Q: What surface of the target does this binder cover?

A: The target is a putative nucleotidyltransferase from the FCB group of bacteria. The binder, a helical miniprotein of 77 residues, lies across a target helix rich in aromatic side chains, a short stretch of strand with acidic residues, and the loops and helical turns around them. Every structure here is computed, and every binding outcome is inferred from those models, with nothing measured.

Q: These are the sequences I have.

Target: MENIEKHTDAIKNLCEKHKVATMYLFGSAIRGNYHKDSDVDFLVRFKKFDLAGYFENYMSFKEELGKLLNREIDLVEEQTLKNPVLIESIENSKQLIYG

Starting binder: HPLTIRERFQRLLRNARAYIKKAKDPSVKASLKAFLAVASEIYREFLKYGKKFEDYFEHKINLAEFHYDIFNEVVNQ

Modelled complex:
């Protein structure tokens, strides 16, 4: 989307700050027709680091990315994907943003 | 028998509340409170829309359980 291309450097800086290994943008495969205003779906994998503060790091990244893009963010961690149909749908639509 | 999405949310919220009461580290306690607030909002949405959007809410409870398990691993090491 336009906001993502417009903010490429800022997104890179946020990913580096929050220890993101890879991040993809993908379609609404998880949401189906569930519409919360302006949701953007990202698939993320974080680098290995100290587990103490993991949740704060996840939430800070989600919040700062949402502020940057002026959108609600649905931030999906790769390790939580279990449904094979959903995994395939994401793989077919995902676009590399960082990593 | 596997728990339903609703039962998984209920267990998660109950466990998080109990954990907040016993947590001694102020930063861990603050993080658990933030986690509880987020998970509680998602559960409220699930109660309204969950039957229609089961795949979405299954993803949300998977993610919430993953984050809760990290808290549990850190404190109980």
């Amino acid at each position: 989307m336009e906001n993502i291309e417009k903010h490429t450097d800022a997104i890179k800086n946020l990913c580096e700050k929050h220890k993101v290994a890879t991040m993809y943008l993908f379609g609404s495969a998880i949401r189906g027709n569930y519409h919360k205003d302006s949701d953007v779906d990202f698939l993320v994998r974080f680098k290995k680091f100290d587990l103490a503060g993991y949740f704060e790091n996840y939430m800070s990244f989600k919040e700062e990315l949402g502020k940057l893009l002026n959108r609600e963010i649905d931030l999906v961690e790769e390790q939580t994907l279990k449904n094979p149909v959903l995994i395939e749908s994401i793989e077919n639509s995902k676009q590399l943003i960082y990593g | 028998h596997p728990l339903t999405i609703r039962e998984r949310f209920q267990r998660l919220l109950r466990n998080a509340r109990a954990y907040i009461k016993k947590a001694k580290d102020p930063s861990v306690k603050a993080s658990l409170k933030a986690f509880l607030a987020v998970a509680s909002e998602i559960y409220r949405e699930f109660l309204k829309y969950g039957k229609k959007f089961e795949d979405y809410f299954e993803h949300k409870i998977n993610l919430a359980e993953f984050h809760y398990d990290i808290f549990n691993e850190v404190v109980n090491q």

How are the candidates compared?

A: Each candidate makes one substitution in the reference, meaning the best binder so far. The starting design is the first reference, and it meets the target mainly through its second and third helices and the loop between them.

Q: What does F71Y do?

A: Computed binding goes down sharply. Binder Phe71, in the third helix, rests against target Phe55. Tyrosine keeps that contact, and binder Val38 now reaches Phe55 too, so no lost contact accounts for the drop. One possibility is that the added hydroxyl sits in a greasy spot, where it gives up water without finding a hydrogen-bond partner.

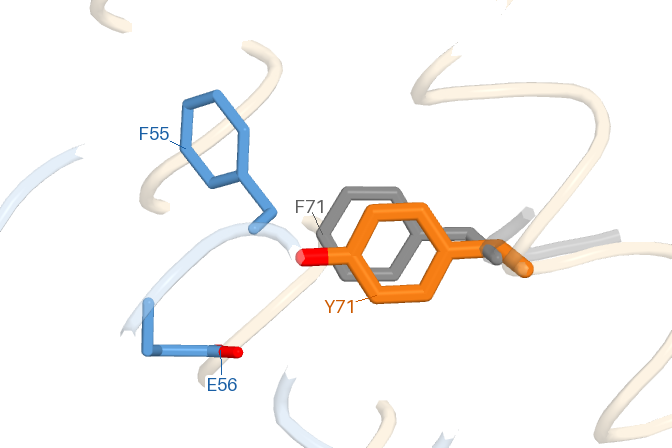
F71Y beside target Phe55 and Glu56, with the old side chain in gray, the new one in orange and target residues in blue. These views use one predicted model apiece and draw its polar contacts as dashes; the text follows the consensus of the predictions, so the two can differ.

Q: How does F66Q fare?

A: It is strongly disfavored by the calculation. Binder Phe66, also in the third helix, lies against target Tyr54, Glu77, Gln79 and Thr80. With glutamine, the binder cannot be placed reliably on the target, so its new contacts are unknown. The broad ring probably serves as an anchor that a flexible, polar side chain cannot replace.

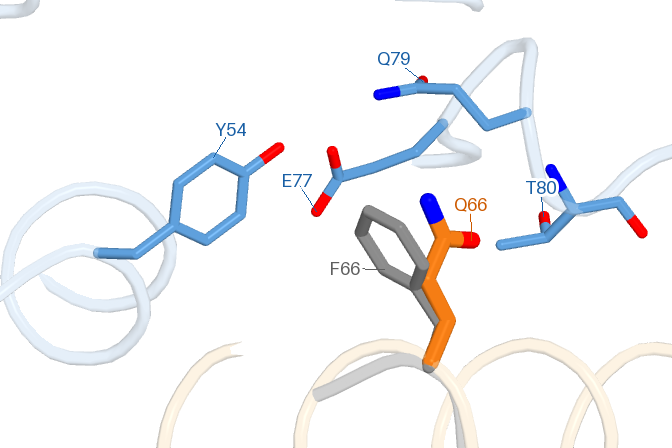
F66Q, superimposed on the reference pose, with target Tyr54, Glu77, Gln79 and Thr80.

Q: And N62H?

A: Predicted binding is reduced. Asparagine and histidine at this third-helix position both touch target Lys82. Nearby, target Glu77 loses its packing with binder Leu63 and gains packing with binder His67. The bulkier ring may shift how the helix sits, though these changes give no clear cause.

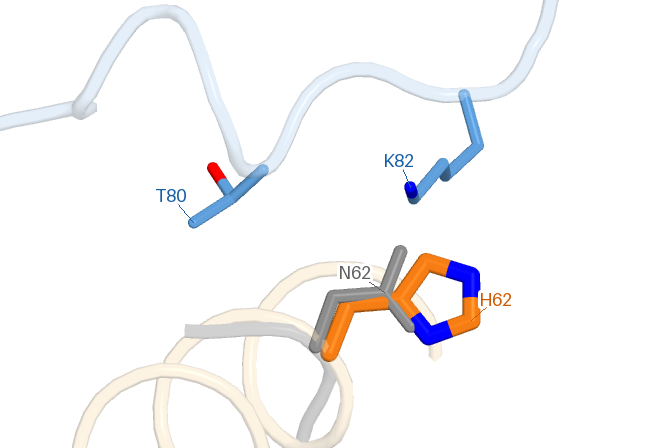
N62H with target Thr80 and Lys82.

Q: What happens with F53V?

A: This candidate underperforms in silico by a wide margin. Binder Phe53 sits in the loop between the second and third helices, against target Asn33 and Tyr34. Valine touches the same residues, so the difference may lie in how well it covers them. It is short and branches next to the backbone, which could leave the packing thin or strain the loop.

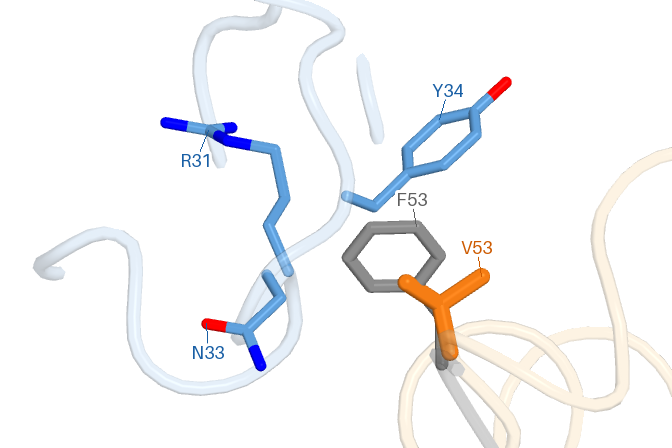
F53V near target Arg31, Asn33 and Tyr34.

Q: What about F35N, in the second helix?

A: The predicted effect is strongly negative. Binder Phe35 meets target Phe55, the same ring that binder Phe71 touches. The asparagine candidate yields no dependable model of the complex. A reasonable inference is that a small amide breaks up an aromatic cluster that both covers Phe55 and helps hold the binder's helices together.

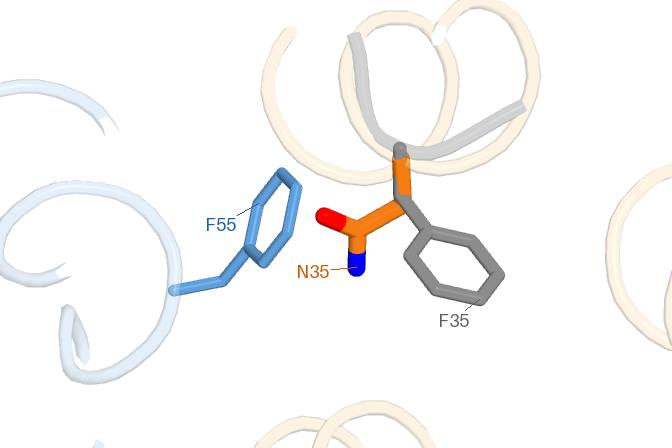
F35N, overlaid on the reference pose, with target Phe55.

Q: Returning to the loop, how does F53W compare?

A: Predicted binding is essentially unchanged. Tryptophan keeps the contacts of phenylalanine with target Asn33 and Tyr34 and adds a hydrogen bond to the Asn33 backbone. Meanwhile, Tyr34 loses its hydrogen bond with binder Glu45 and its contact with binder Tyr49. The gain and the losses may offset each other. The starting design remains the reference.

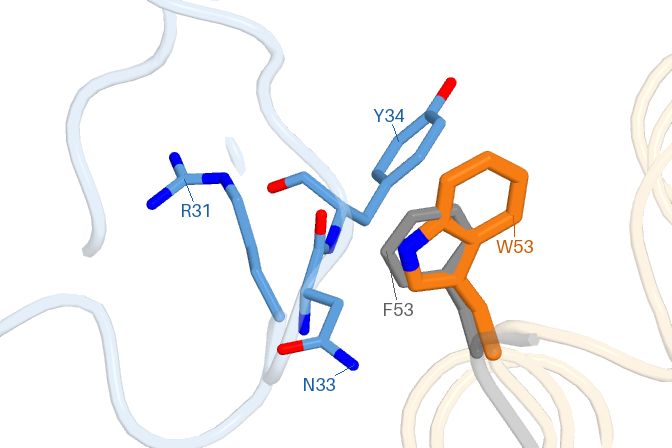
F53W alongside target Arg31, Asn33 and Tyr34.

Q: What does D55I give?

A: Predicted binding is improved, and this candidate becomes the reference. Binder Asp55, early in the third helix, only grazes target Ile30 and Asn83, and isoleucine makes similarly faint contact with target Asn83 and Leu86. Such light contacts explain little. Plausibly, a nonpolar side chain suits the neighborhood of Ile30 and Leu86 better than a carboxylate, which is costly to shield from water. Ile55 is carried forward.

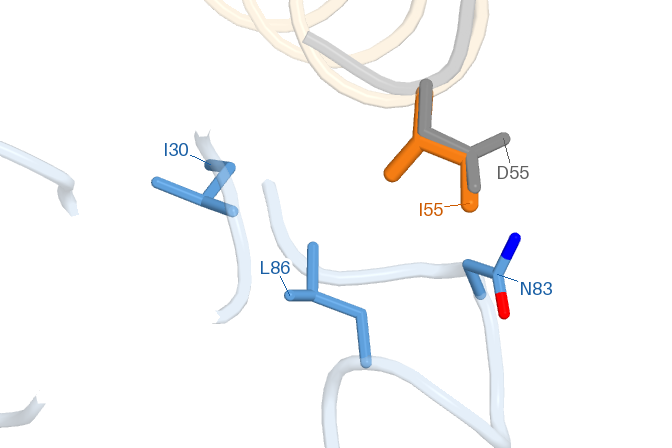
D55I with target Ile30, Asn83 and Leu86.

Q: With Ile55 in place, what does H59W do?

A: Computed binding stays about level. In the reference, binder His59 in the third helix touches target Ile30, Val76 and Thr80. Tryptophan keeps these, extends to target Asp74 and Leu75, and hydrogen-bonds to Thr80. Elsewhere, binder Tyr56 gains a hydrogen bond to Asp74, binder Asn62 meets Thr80, and binder Leu63 meets target Tyr58. A wider footprint thus need not bring a better prediction, perhaps because fitting the large ring has its own cost. The substitution is not kept.

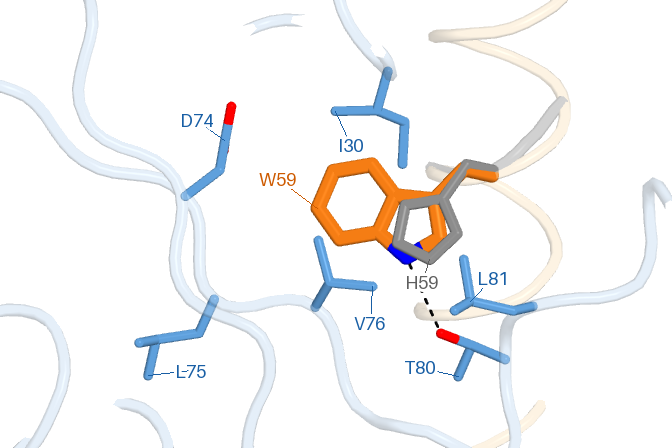
H59W among target Ile30, Asp74, Leu75, Val76, Thr80 and Leu81.

Q: And H59F at the same position?

A: It is disfavored by the calculation. Phenylalanine retains the contacts with target Ile30 and Val76 but loses the one with Thr80. Unlike histidine and tryptophan, its ring has no nitrogen for hydrogen bonding, which suggests that this site prefers a polar group facing Thr80.

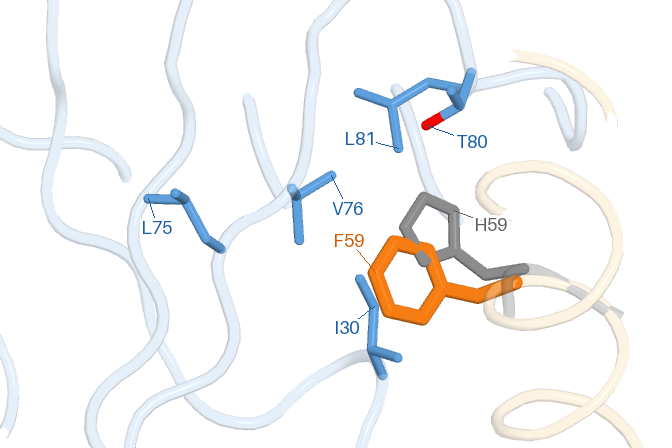
H59F with target Ile30, Leu75, Val76, Thr80 and Leu81.

Q: How about H59Q?

A: It outperforms the reference in silico and takes its place. Glutamine gives up the contact of histidine with target Ile30, keeps Val76, reaches Leu86, and hydrogen-bonds to both the backbone and the side chain of Thr80. Binder Leu63 also gains contact with target Tyr58. An amide on a flexible arm can both donate and accept hydrogen bonds, so it may satisfy Thr80 without the bulk of tryptophan. The reference now carries Ile55 and Gln59.

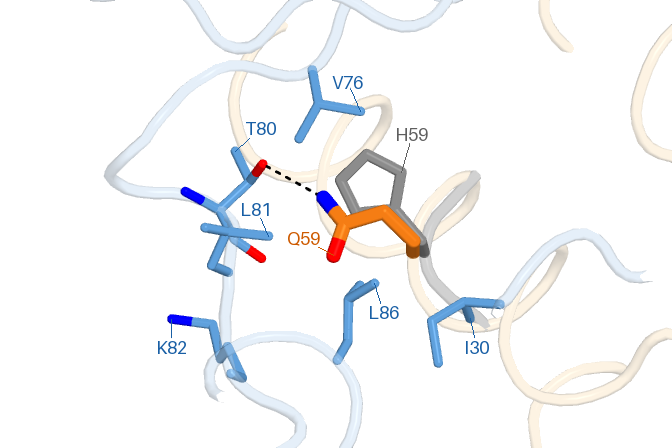
H59Q among target Ile30, Val76, Thr80, Leu81, Lys82 and Leu86.

Q: What is the effect of I70V?

A: The predicted effect is neutral. Binder Ile70, further along the third helix, lies against target Leu51 and Tyr54, and valine reaches both despite being one carbon smaller. Binder Ile55 also settles against target Leu86. This spot appears to tolerate a slightly smaller hydrophobic group, but the reference keeps isoleucine.

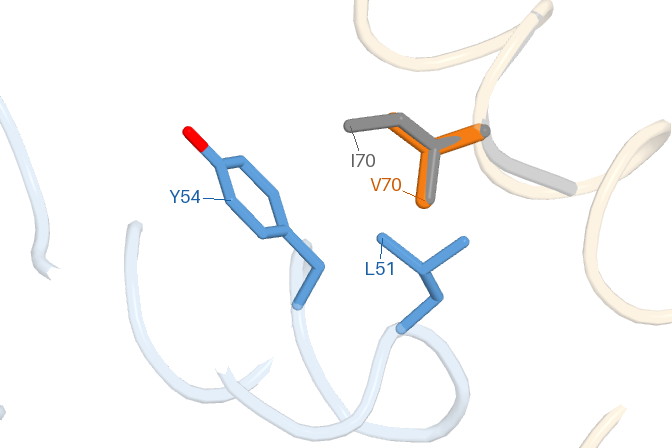
I70V beside target Leu51 and Tyr54.

Q: What does E58L change?

A: Predicted binding is about the same. Binder Glu58, in the third helix, hydrogen-bonds to target Asn83, whereas leucine finds no consistent partner on the target. The contacts of binder Gln59 with target Leu86 and binder Leu63 with target Tyr58 also disappear. The Asn83 bond seems to contribute little, as often happens when water can supply the same interaction.

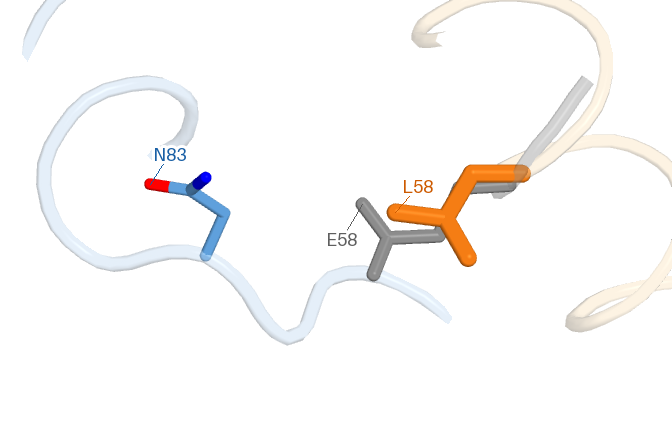
E58L with target Asn83.

Q: How does F53L turn out?

A: It performs on a par with the reference in silico. Where phenylalanine touches target Asn33 and Tyr34, leucine touches Arg31 and Tyr34. Binder Ile55 gains contact with target Leu86, while binder Phe57 loses contact with Tyr34. Position 53 apparently does not need an aromatic ring. Leucine is longer than valine and branches further from the backbone, which may explain their different outcomes.

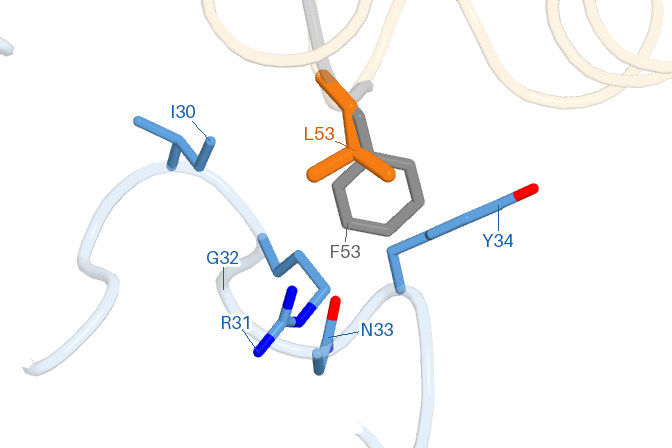
F53L near target Ile30, Arg31, Gly32, Asn33 and Tyr34.

Q: And the same exchange nearby, F57L?

A: Computed binding goes down. Binder Phe57, in the third helix, leans on target Tyr34, and leucine makes no lasting contact with the target. Binder Glu58 also loses its hydrogen bond to target Asn83. A new contact between binder Phe53 and target Arg31, and a hydrogen bond from binder Tyr56 to target Asp74, do not compensate. Lost ring packing is a possible cause, but the Phe57 contact also vanishes in F53L without penalty, so the ring may additionally support the binder's own shape.

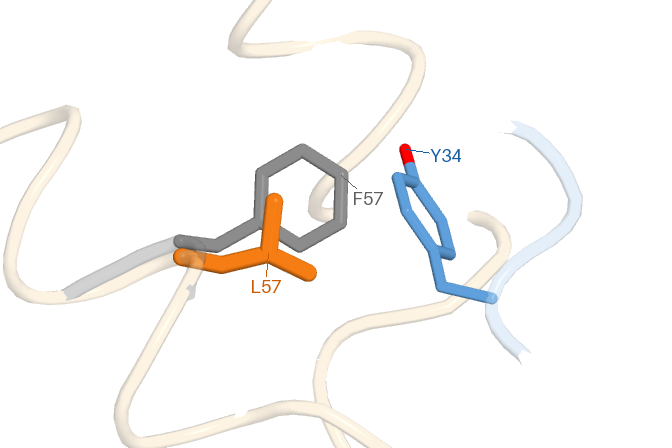
F57L beside target Tyr34.

Q: What comes of Y56N?

A: The calculation neither favors nor disfavors it. Binder Tyr56, in the third helix, lies against target Arg31 and Tyr34. Asparagine leaves Tyr34 but stays on Arg31 and hydrogen-bonds to its backbone. Binder Lys60 trades its salt bridge with target Asp74 for contact with Tyr34, while binder Phe53 reaches target Gly32 and binder Ile55 reaches target Leu86. The neighbors seem able to rearrange around the smaller residue. Tyr56 stays in the reference.

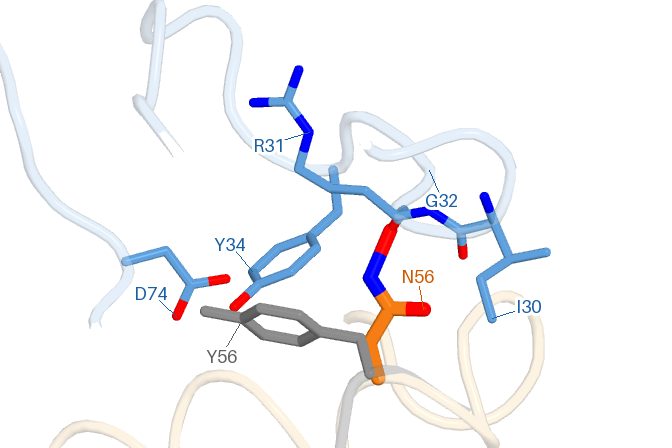
Y56N with target Ile30, Arg31, Gly32, Tyr34 and Asp74.

Q: What about F53H?

A: Computed binding holds roughly steady. Histidine keeps the contact with target Tyr34, drops the one with Asn33, and forms a hydrogen bond to the backbone of target Arg31. Tryptophan, leucine and histidine each match phenylalanine here, and only valine falls behind. That pattern suggests that reach and shape matter more at this loop position than polarity does.

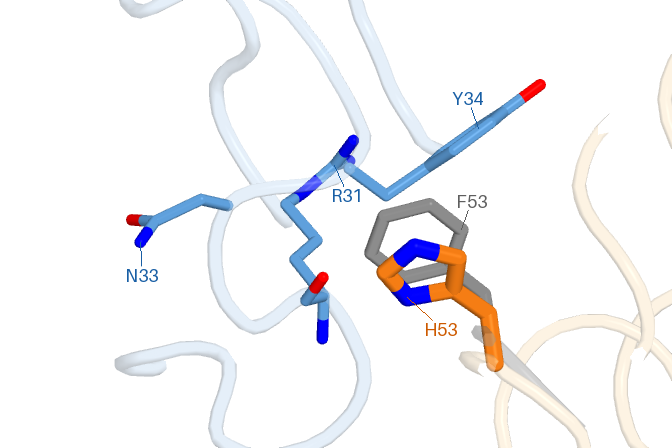
F53H alongside target Arg31, Asn33 and Tyr34.

Q: E58R reverses a charge. What is the result?

A: Predicted binding is effectively unchanged. Arginine loses the hydrogen bond that glutamate makes to target Asn83 and forms no stable target contact in its place. Binder Gln59 also slips away from target Leu86. With acidic, nonpolar and basic side chains all faring alike, position 58 looks peripheral to the interface.

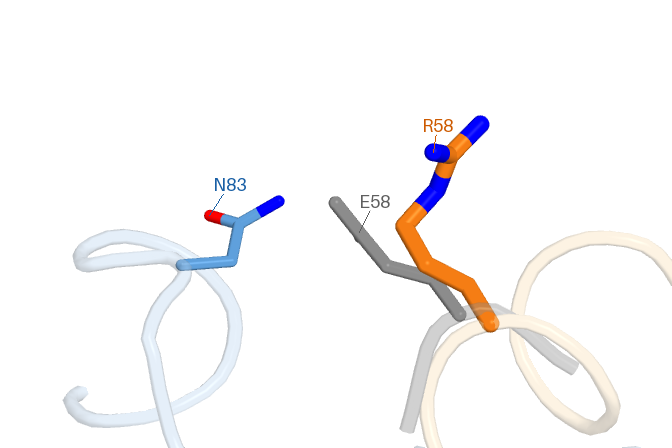
E58R near target Asn83.

Q: How does E45T do?

A: There is no clear predicted effect. Binder Glu45, in the second helix, hydrogen-bonds to target Tyr34, and threonine simply rests against that residue. Binder Phe57 loses its contact with Tyr34, and binder Ile55 gains one with target Leu86. As with F53W, the hydrogen bond from position 45 appears dispensable. The reference is unaltered.

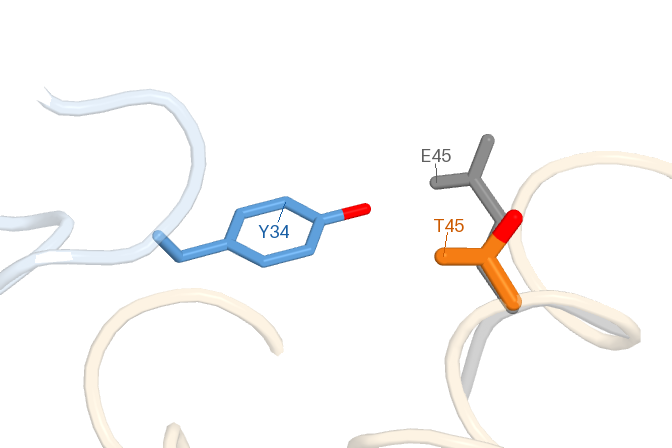
E45T with target Tyr34.

Q: What does L63F do?

A: It roughly ties with the reference in silico. Binder Leu63, midway along the third helix, touches target Tyr58 and Glu77, while phenylalanine keeps only Tyr58. Binder His67 picks up packing with Glu77 and binder Val74 reaches target Ala52, but binder Gln59 loses target Val76. The larger ring seems to redistribute contacts without a net benefit, and it is not adopted.

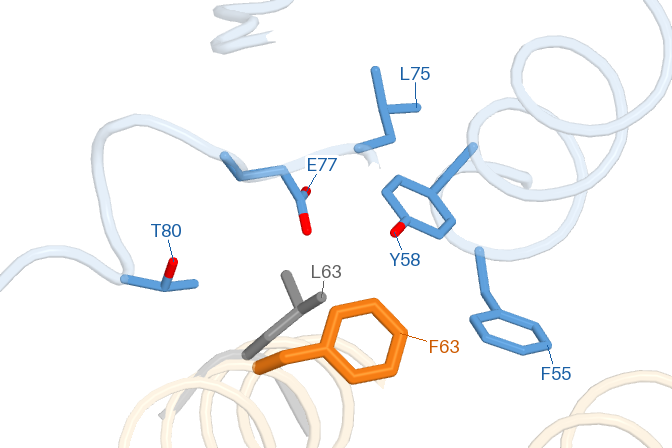
L63F among target Phe55, Tyr58, Leu75, Glu77 and Thr80.

Q: Which design comes out best overall?

A: The one that adds D55I and H59Q to the starting sequence. Its predicted binding is greatly improved over the start, and its interface is modelled with confidence. In that model, binder Ile55 lies against target Ile30, and binder Asn62 joins Gln59 in hydrogen-bonding to the backbone of target Thr80.

Its sequence is: HPLTIRERFQRLLRNARAYIKKAKDPSVKASLKAFLAVASEIYREFLKYGKKFEIYFEQKINLAEFHYDIFNEVVNQ

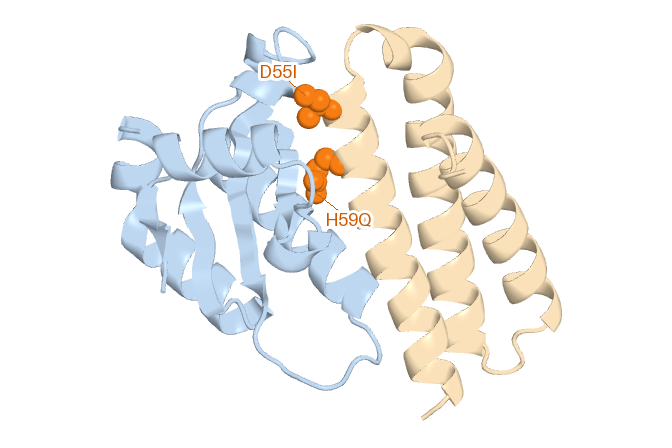
The whole final complex, with the target in pale blue, the binder in pale orange and the side chains from D55I and H59Q as orange spheres.

Q: So what does this target want from a binder?

A: The predictions favor an aromatic, nonpolar core, with binder Phe35 and Phe71 on target Phe55, and binder Phe66 spanning target Tyr54, Glu77, Gln79 and Thr80. The more polar replacement tried at each of these positions is heavily disfavored, even when it adds only a hydroxyl. Around target Tyr34, they favor keeping binder Phe57 and giving position 53 a side chain with enough reach, such as phenylalanine, tryptophan, leucine or histidine.

Near target Ile30 and Leu86, they prefer isoleucine to aspartate at binder position 55. At position 59 they prefer glutamine, whose amide can hydrogen-bond to target Thr80. Binder positions 45, 56, 58, 63 and 70 accept the alternatives tried with little predicted change. Besides polar groups in the aromatic core, the choices to avoid on these predictions are valine at 53, leucine at 57, phenylalanine at 59 and histidine at 62.